Shaping a minibinder against a bacterial phosphoesterase

The target is a phosphoesterase, or possibly one domain of it, from bacteria of the candidate phyla. The site spans a helix and nearby strands and loops, mixing hydrophobic and charged side chains.

Target sequence: METINSISKIGVISDTHSTHLPDKVKKIFSGVDLIIHAGDHTSQSIITDLEKIAPLVSVRGNMDGAELNLEEQTTLMINNKFKIAVCHGAGIHSTTPQRMYKKFISEIPDVIIFGHTHVPMNKLHAGILLFNPGSPTKGNGVNSVGIINVTNDSFHTEIVIL

Starting binder, 89 residues: SPSFEEQYREVVDATLGSDLFEEPLTDEQIEELRGALTEAYAEAGGDPEAAIEAAKRRVREYAESHPEFVNAEQIEAILQKRLGNVAAQ

Computed backbone of the complex, before any changes:
Amino acid sequence: METINSISKIGVISDTHSTHLPDKVKKIFSGVDLIIHAGDHTSQSIITDLEKIAPLVSVRGNMDGAELNLEEQTTLMINNKFKIAVCHGAGIHSTTPQRMYKKFISEIPDVIIFGHTHVPMNKLHAGILLFNPGSPTKGNGVNSVGIINVTNDSFHTEIVIL
Amino acid sequence: SPSFEEQYREVVDATLGSDLFEEPLTDEQIEELRGALTEAYAEAGGDPEAAIEAAKRRVREYAESHPEFVNAEQIEAILQKRLGNVAAQ
């Protein structure tokens, strides 16, 4: 599990499905300390564009090719206090939020970041934050990204509509 | 949006109903702990930090009177983290 310190603001993005990162995303993510991409980039240029803004943690989505060399999931410890689990969430049986909750419950995370559905979610369930930033380009009626603000004592998640 | 009381009960039920423990909780342990954690909420008088500390104390007290119960540290850690997140929201 990777530990990352000195984090106050995290950009969260998923399901870009594009070769171009929207300019609005570049503006919204200006000044973040870390970016998390929850899968379905689907081009290397999305990765390189995000890396120009801040350090990037990416996981593989169901539409990402093997050439991108991405991990299926990861868990991060932020500021030695907040645990964030990240997975894309592709699957065919139960709803994606329920699968993510069951998948990560034993790690006792503070936040589960996922994608796949292209539908934003920001829901606290049994003390675990289920967070899907939606898609900045291929939303289902709404294009969005996510922001996590981190303090010494807490975190605050928000969906930012483009 | 749900009240702190509703979220407290949701965390308690999810924790006690979980299959996370190497030594599974018995139905009797679940019932007794749910009762103790409900009383912990009531004694805290609506203060979230007091509710968290009361909940952890009740789990420790249960362990002291039930030597066969071995899950106290794990349950306290889960309650601290999840109720802390509820209280901060």

Every structure and binding outcome here is computed, and none is measured. Each candidate is built on, and compared with, the best design so far, called the incumbent. Changes are always to the binder, and the residues it touches are the target's.

Which way does Q7→A/K56→L/K81→L/N85→A move binding? In the binder's fourth helix, K81 lies against I108 and forms a salt bridge with D110, while N85 hydrogen-bonds to D110 and the G127 backbone. Q7 grazes L124, and K56 has no lasting contact. Predicted binding falls sharply, with no reliable binding arrangement. Removing the polar partners of D110 is a plausible cause.

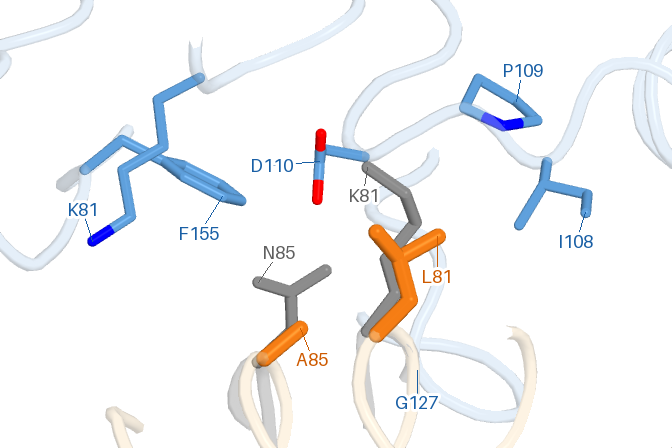
K81→L/N85→A is overlaid on the earlier pose near target I108, D110 and G127, with old side chains gray, new ones orange and target residues blue. In every panel, a dashed line is a polar contact in that particular model; the text goes by what most predictions agree on, which may be fewer bonds.

Is R82→H better, worse or a tie? R82, also in the fourth helix, rests on G127 and I128. It is predicted to be far worse, and the binder finds no convincing position. In this setting, the shorter histidine apparently cannot replace arginine.

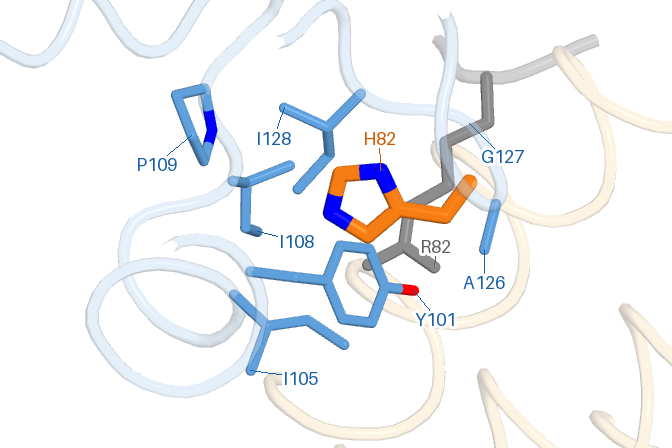
R82→H is shown near target I105, G127 and I128.

Should I78→A/K81→G/N85→Y/Q89→F be avoided? I78 touches I108, K81 and N85 hold D110, and the terminal Q89 meets L124. Yes, predicted binding drops steeply and placement is uncertain. The variant trims hydrophobic surface and gives up the salt bridge, and glycine may also loosen the helix.

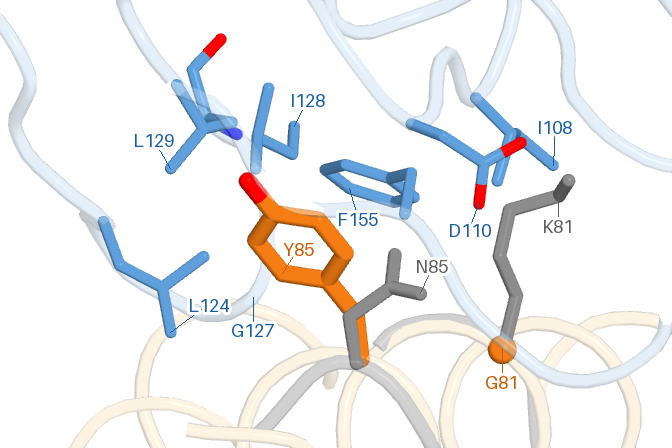
N85→Y/K81→G is overlaid on the earlier pose near target I108, D110 and F155.

Does L20→W make the association less stable? L20, in the loop after the first helix, touches I105 and S106. No, the modelled association becomes more stable, and this is the new incumbent. Tryptophan lies on S106 and I108, while binder R82 gains a hydrogen bond to the A126 backbone. The larger ring probably covers more of this hydrophobic patch.

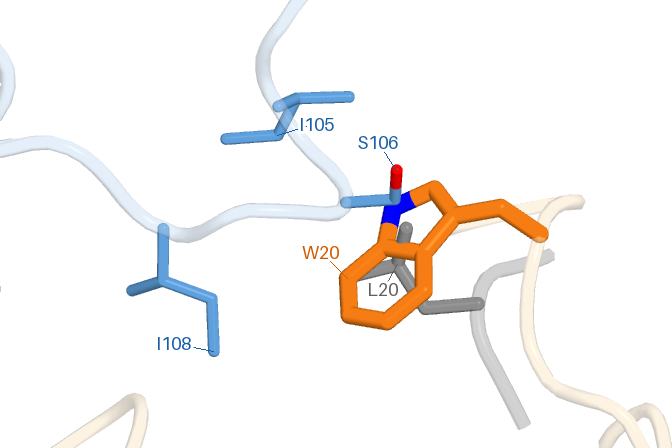
L20→W is shown beside target I105, S106 and I108.

Where does G17→E take binding? G17, in the first helix, has no persistent target contact. Predicted binding improves, and the change is kept. Glutamate makes no lasting contact either, so contacts do not explain the gain. Replacing a flexible glycine may steady the helix.

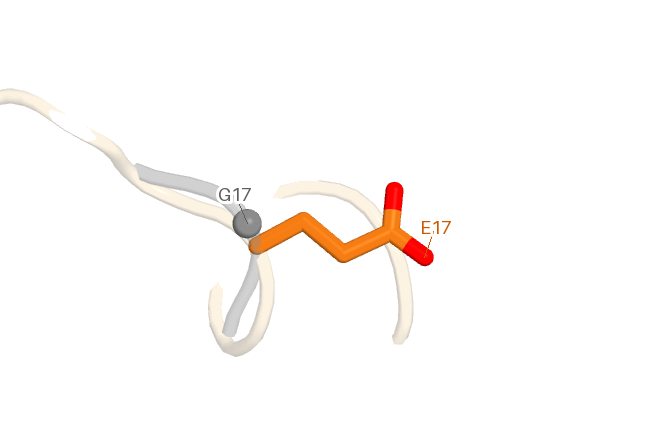
G17→E is shown with no target residue close enough to draw.

How does F21→Y/E23→R/A36→E/A50→E compare? Two positions lie in the loop and the others in the second and third helices, none in regular contact with the target. It is predicted to be better, and all four changes carry forward. The new residues make no steady contacts, leaving the gain unexplained.

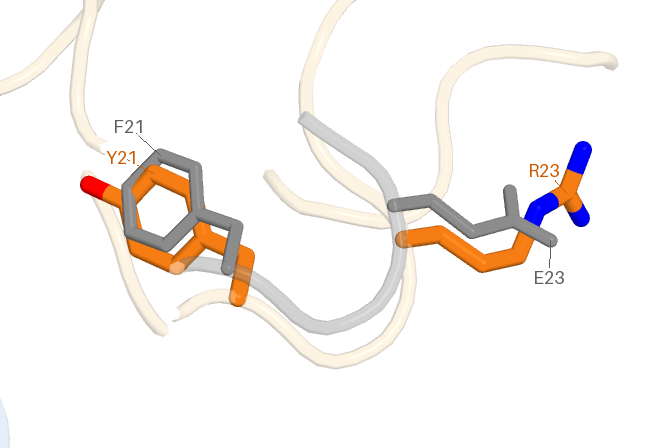
F21→Y/E23→R is shown with no target residue close enough to draw.

Is E10→R/K81→R/A88→V/Q89→N one to avoid? E10, in the first helix, hydrogen-bonds to H125 and the A126 backbone. K81 pairs with D110, A88 skims S154 and Q89 touches L124. Yes, computed binding drops greatly, without a trustworthy pose. Since position 81 stays positive, charge reversal at position 10 is the likelier suspect.

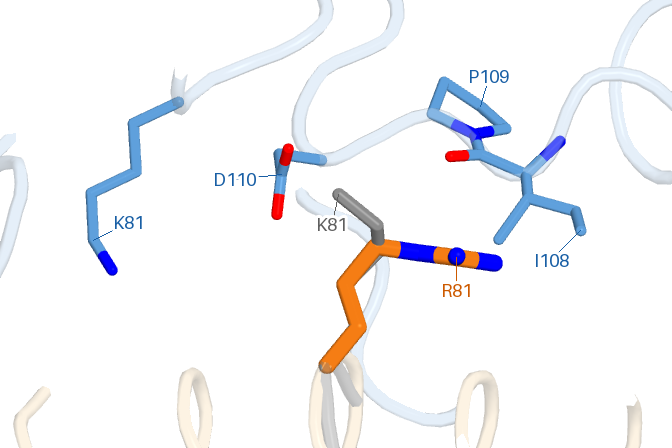
K81→R is overlaid on the earlier pose near target I108, P109 and D110.

Does E10→D/A14→Q/Q74→L/K81→L destabilize the complex? E10 and K81 hold H125 and D110, A14 brushes Y101 and A126, and Q74 has no steady partner. Yes, the complex is predicted to be much less stable, with no dependable arrangement. Aspartate may fall short of H125, and leucine cannot form a salt bridge.

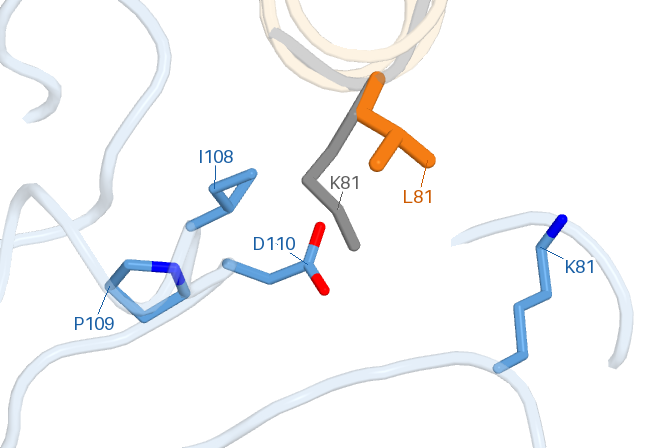
K81→L is overlaid on the earlier pose near target I108, P109 and D110.

Which way does R82→H move binding on the present incumbent? R82 still rests on G127 and I128. Predicted binding deteriorates greatly. The binder shifts, and histidine meets I105, I108 and I128, hydrogen-bonding to the I105 backbone. Binder A14 gains Y101 and I105, but binder E10 and V11 lose A126, and the new contacts apparently do not compensate.

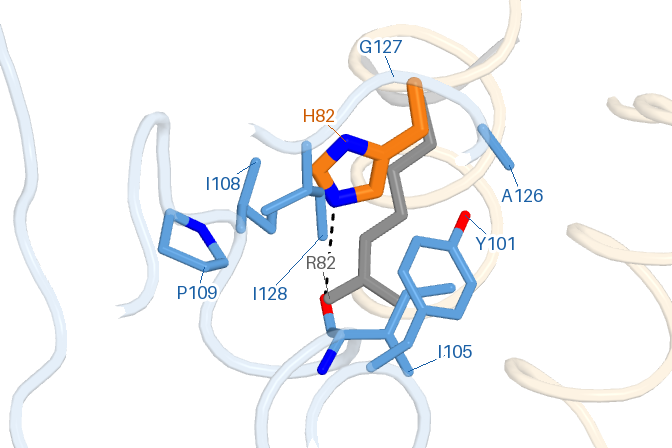
R82→H is shown near target I105, I108 and I128, with the old binder overlaid on the new pose.

Is W20→G/N71→H/L79→F/R82→H better, worse or level? W20 now covers I105, S106 and I108, and R82 touches G127 and I128. N71 and L79, in the fourth helix, have no lasting contacts. The prediction is better, and this becomes the incumbent. The binder shifts: H82 nestles against I105, I108, P109 and I128, the G20 backbone hydrogen-bonds to S106, and A14 reaches Y101 and I105. Binder N85 loses its bond to D110. Histidine alone fared badly with leucine or tryptophan at position 20, so glycine may give it room to settle, though the other two changes could also contribute.

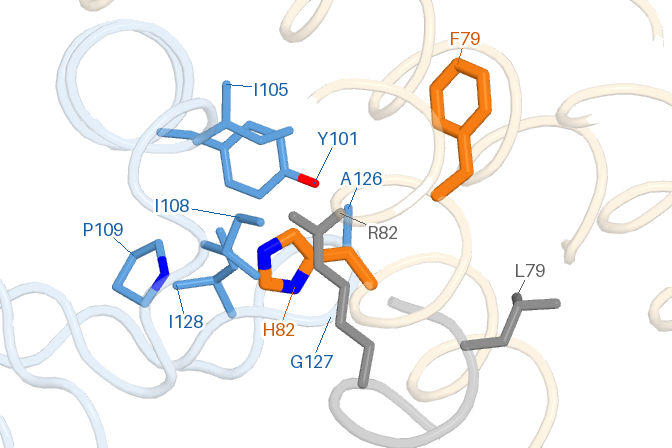
R82→H/L79→F is shown near target I105, I108, P109 and I128.

Should E10→I/D19→S/V86→S/Q89→M be passed over? E10 hydrogen-bonds to H125 and V86 rests on A126, while D19 and Q89 only graze K102 and L124. Yes, predicted binding drops. Isoleucine touches Y101, H125 and A126 but cannot make the hydrogen bond, and S86 scarcely reaches A126. Those losses probably outweigh the closer contact of M89 with L124.

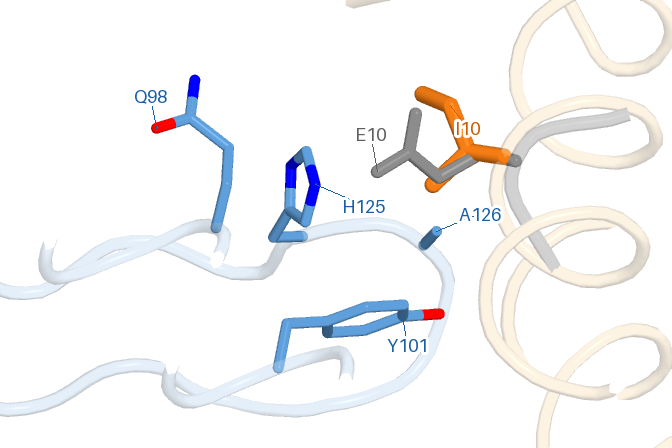
E10→I is shown beside target Y101, H125 and A126.

Does E10→Q/S18→D/Y21→W/I78→F weaken the association? E10 holds H125, S18 hydrogen-bonds to the K102 backbone, Y21 now touches S106, and I78 lies across I105, S106 and I108. Yes, the modelled association is far less stable, and the binder has no clear placement. Larger rings may crowd the surface around S106, though either polar change could share the blame.

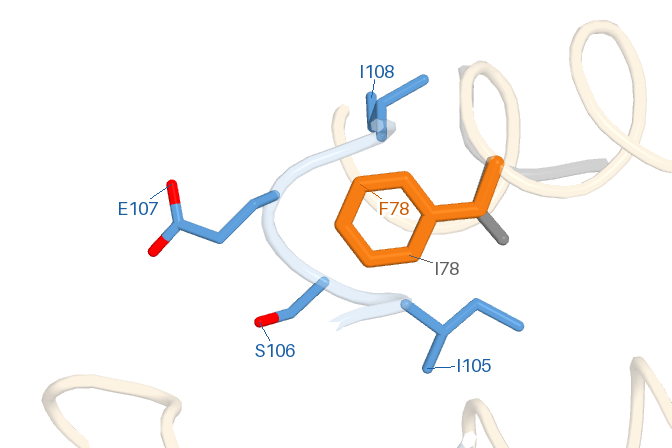
I78→F is overlaid on the earlier pose near target I105, S106 and I108.

In which direction does A14→Q/T15→M/S18→W/H82→Y send binding? A14 fits against Y101, K102 and I105, T15 brushes I105, S18 bonds to the K102 backbone, and H82 occupies the patch around I108. Predicted binding goes sharply down. Y82 hydrogen-bonds to the P109 backbone and W18 adds contacts, but Q14 keeps only Y101, and binder G20, Y21 and Q74 all lose S106. The added bulk seems to push the binder off the target helix.

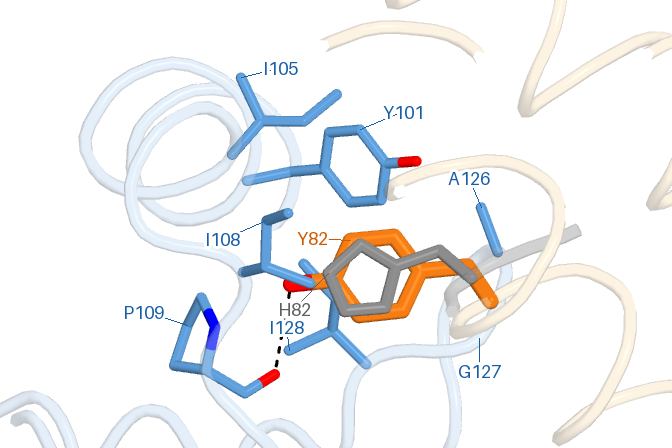
H82→Y is shown near target I108, P109, G127 and I128.

How does A14→F/D19→E/Y21→Q/H82→Y rank? A14 and H82 both touch I105, D19 skims K102, and Y21 rests on S106. It is predicted to be far worse. Y82 again bonds to the P109 backbone, but F14 meets Q98 and Y101 while losing K102 and I105. Q21 hardly reaches S106, and binder S18 and G20 lose their hydrogen bonds. A large residue at position 14 may again act as a wedge.

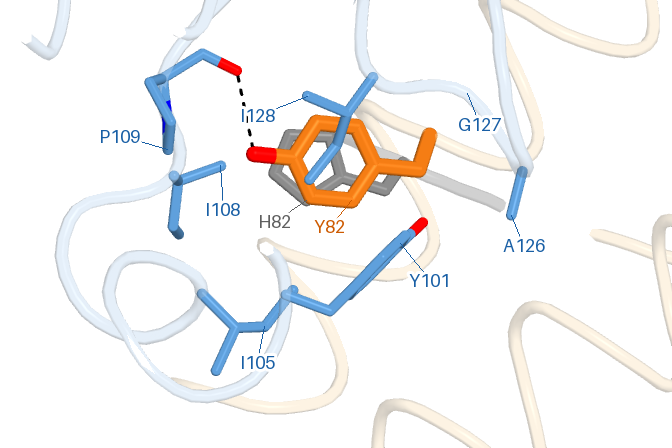
H82→Y is shown near target I105, I108, P109 and I128.

Is Q7→E/Y21→F/E61→R/H82→F best avoided? Q7 grazes A126, Y21 touches S106, E61 in the third helix has no steady contact, and H82 meets I105, I108, P109 and I128. Yes, computed binding drops greatly. E7 gains a hydrogen bond to the A126 backbone, F21 keeps S106, and F82 trades P109 for G127. These modest differences do not explain so large a fall.

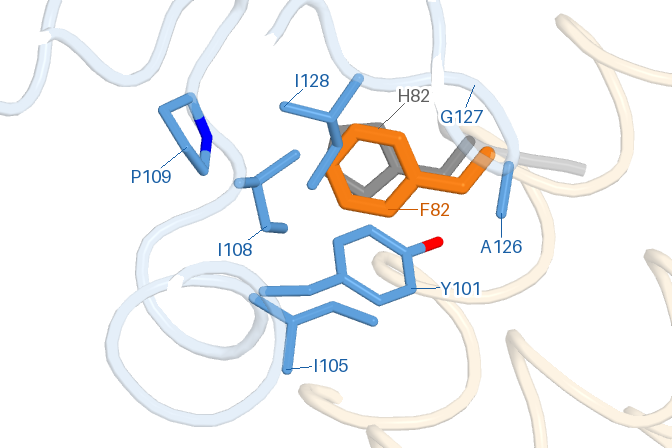
H82→F is shown near target I105, I108, G127 and I128.

Does G20→D make the association less stable? G20 hydrogen-bonds to S106 through its backbone. Yes, it is predicted to be much less stable. Aspartate also bonds to S106, but brings its negative charge close to the target's E107. Repulsion is a likely cause, perhaps along with the loss of glycine's flexibility in this loop.

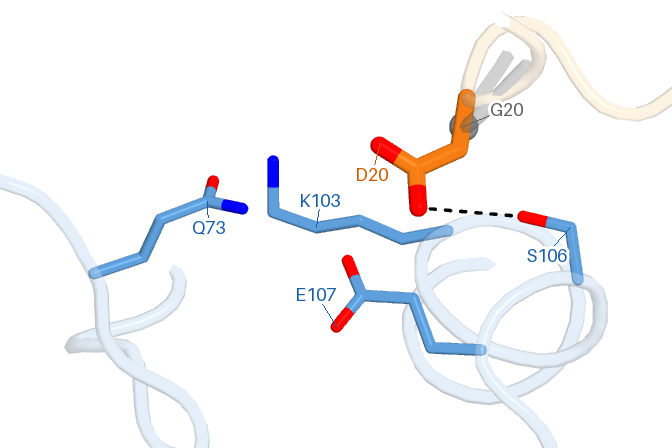
G20→D is shown beside target K103, S106 and E107.

The best design overall is the one produced by W20→G/N71→H/L79→F/R82→H, which also retains G17→E and F21→Y/E23→R/A36→E/A50→E. It is predicted to bind far better than the start, with a confidently modelled interface in which binder E17 now forms a salt bridge with target K102.

Final sequence: SPSFEEQYREVVDATLESDGYERPLTDEQIEELRGELTEAYAEAGGDPEEAIEAAKRRVREYAESHPEFVHAEQIEAIFQKHLGNVAAQ

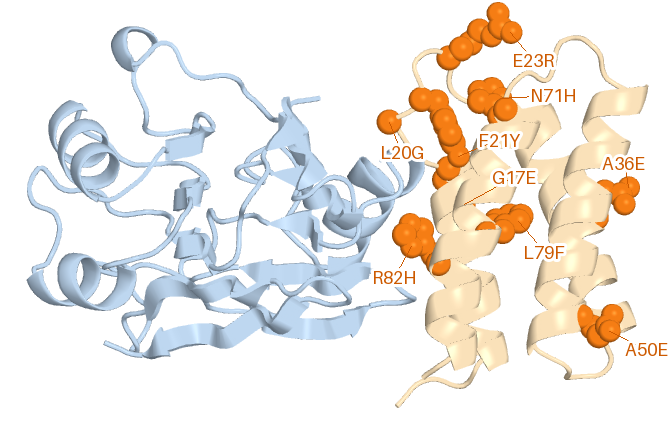
The final complex shows the target in pale blue and the binder in pale orange, with side chains that differ from the start as orange spheres.

The predictions favor a binder that fits closely over the target's I105, I108 and I128, with polar contacts around them. At the center, they favor a small A14, a hydrophobic I78 and histidine at 82, the last only in company with G20, H71 and F79. Along the target helix, binder E17 and S18 hold K102, while G20, Y21 and Q74 meet S106. On the neighboring strand and loops, the favored pairings are binder E10 with H125, a positive K81 with D110, a polar N85 with G127 and a hydrophobic V86 with A126.

The predictions argue against a negative charge at position 20, near target E107. They also disfavor bulk at 14, tyrosine or phenylalanine at 82, and replacing E10 or K81, although those changes always came with others, so their individual costs remain uncertain.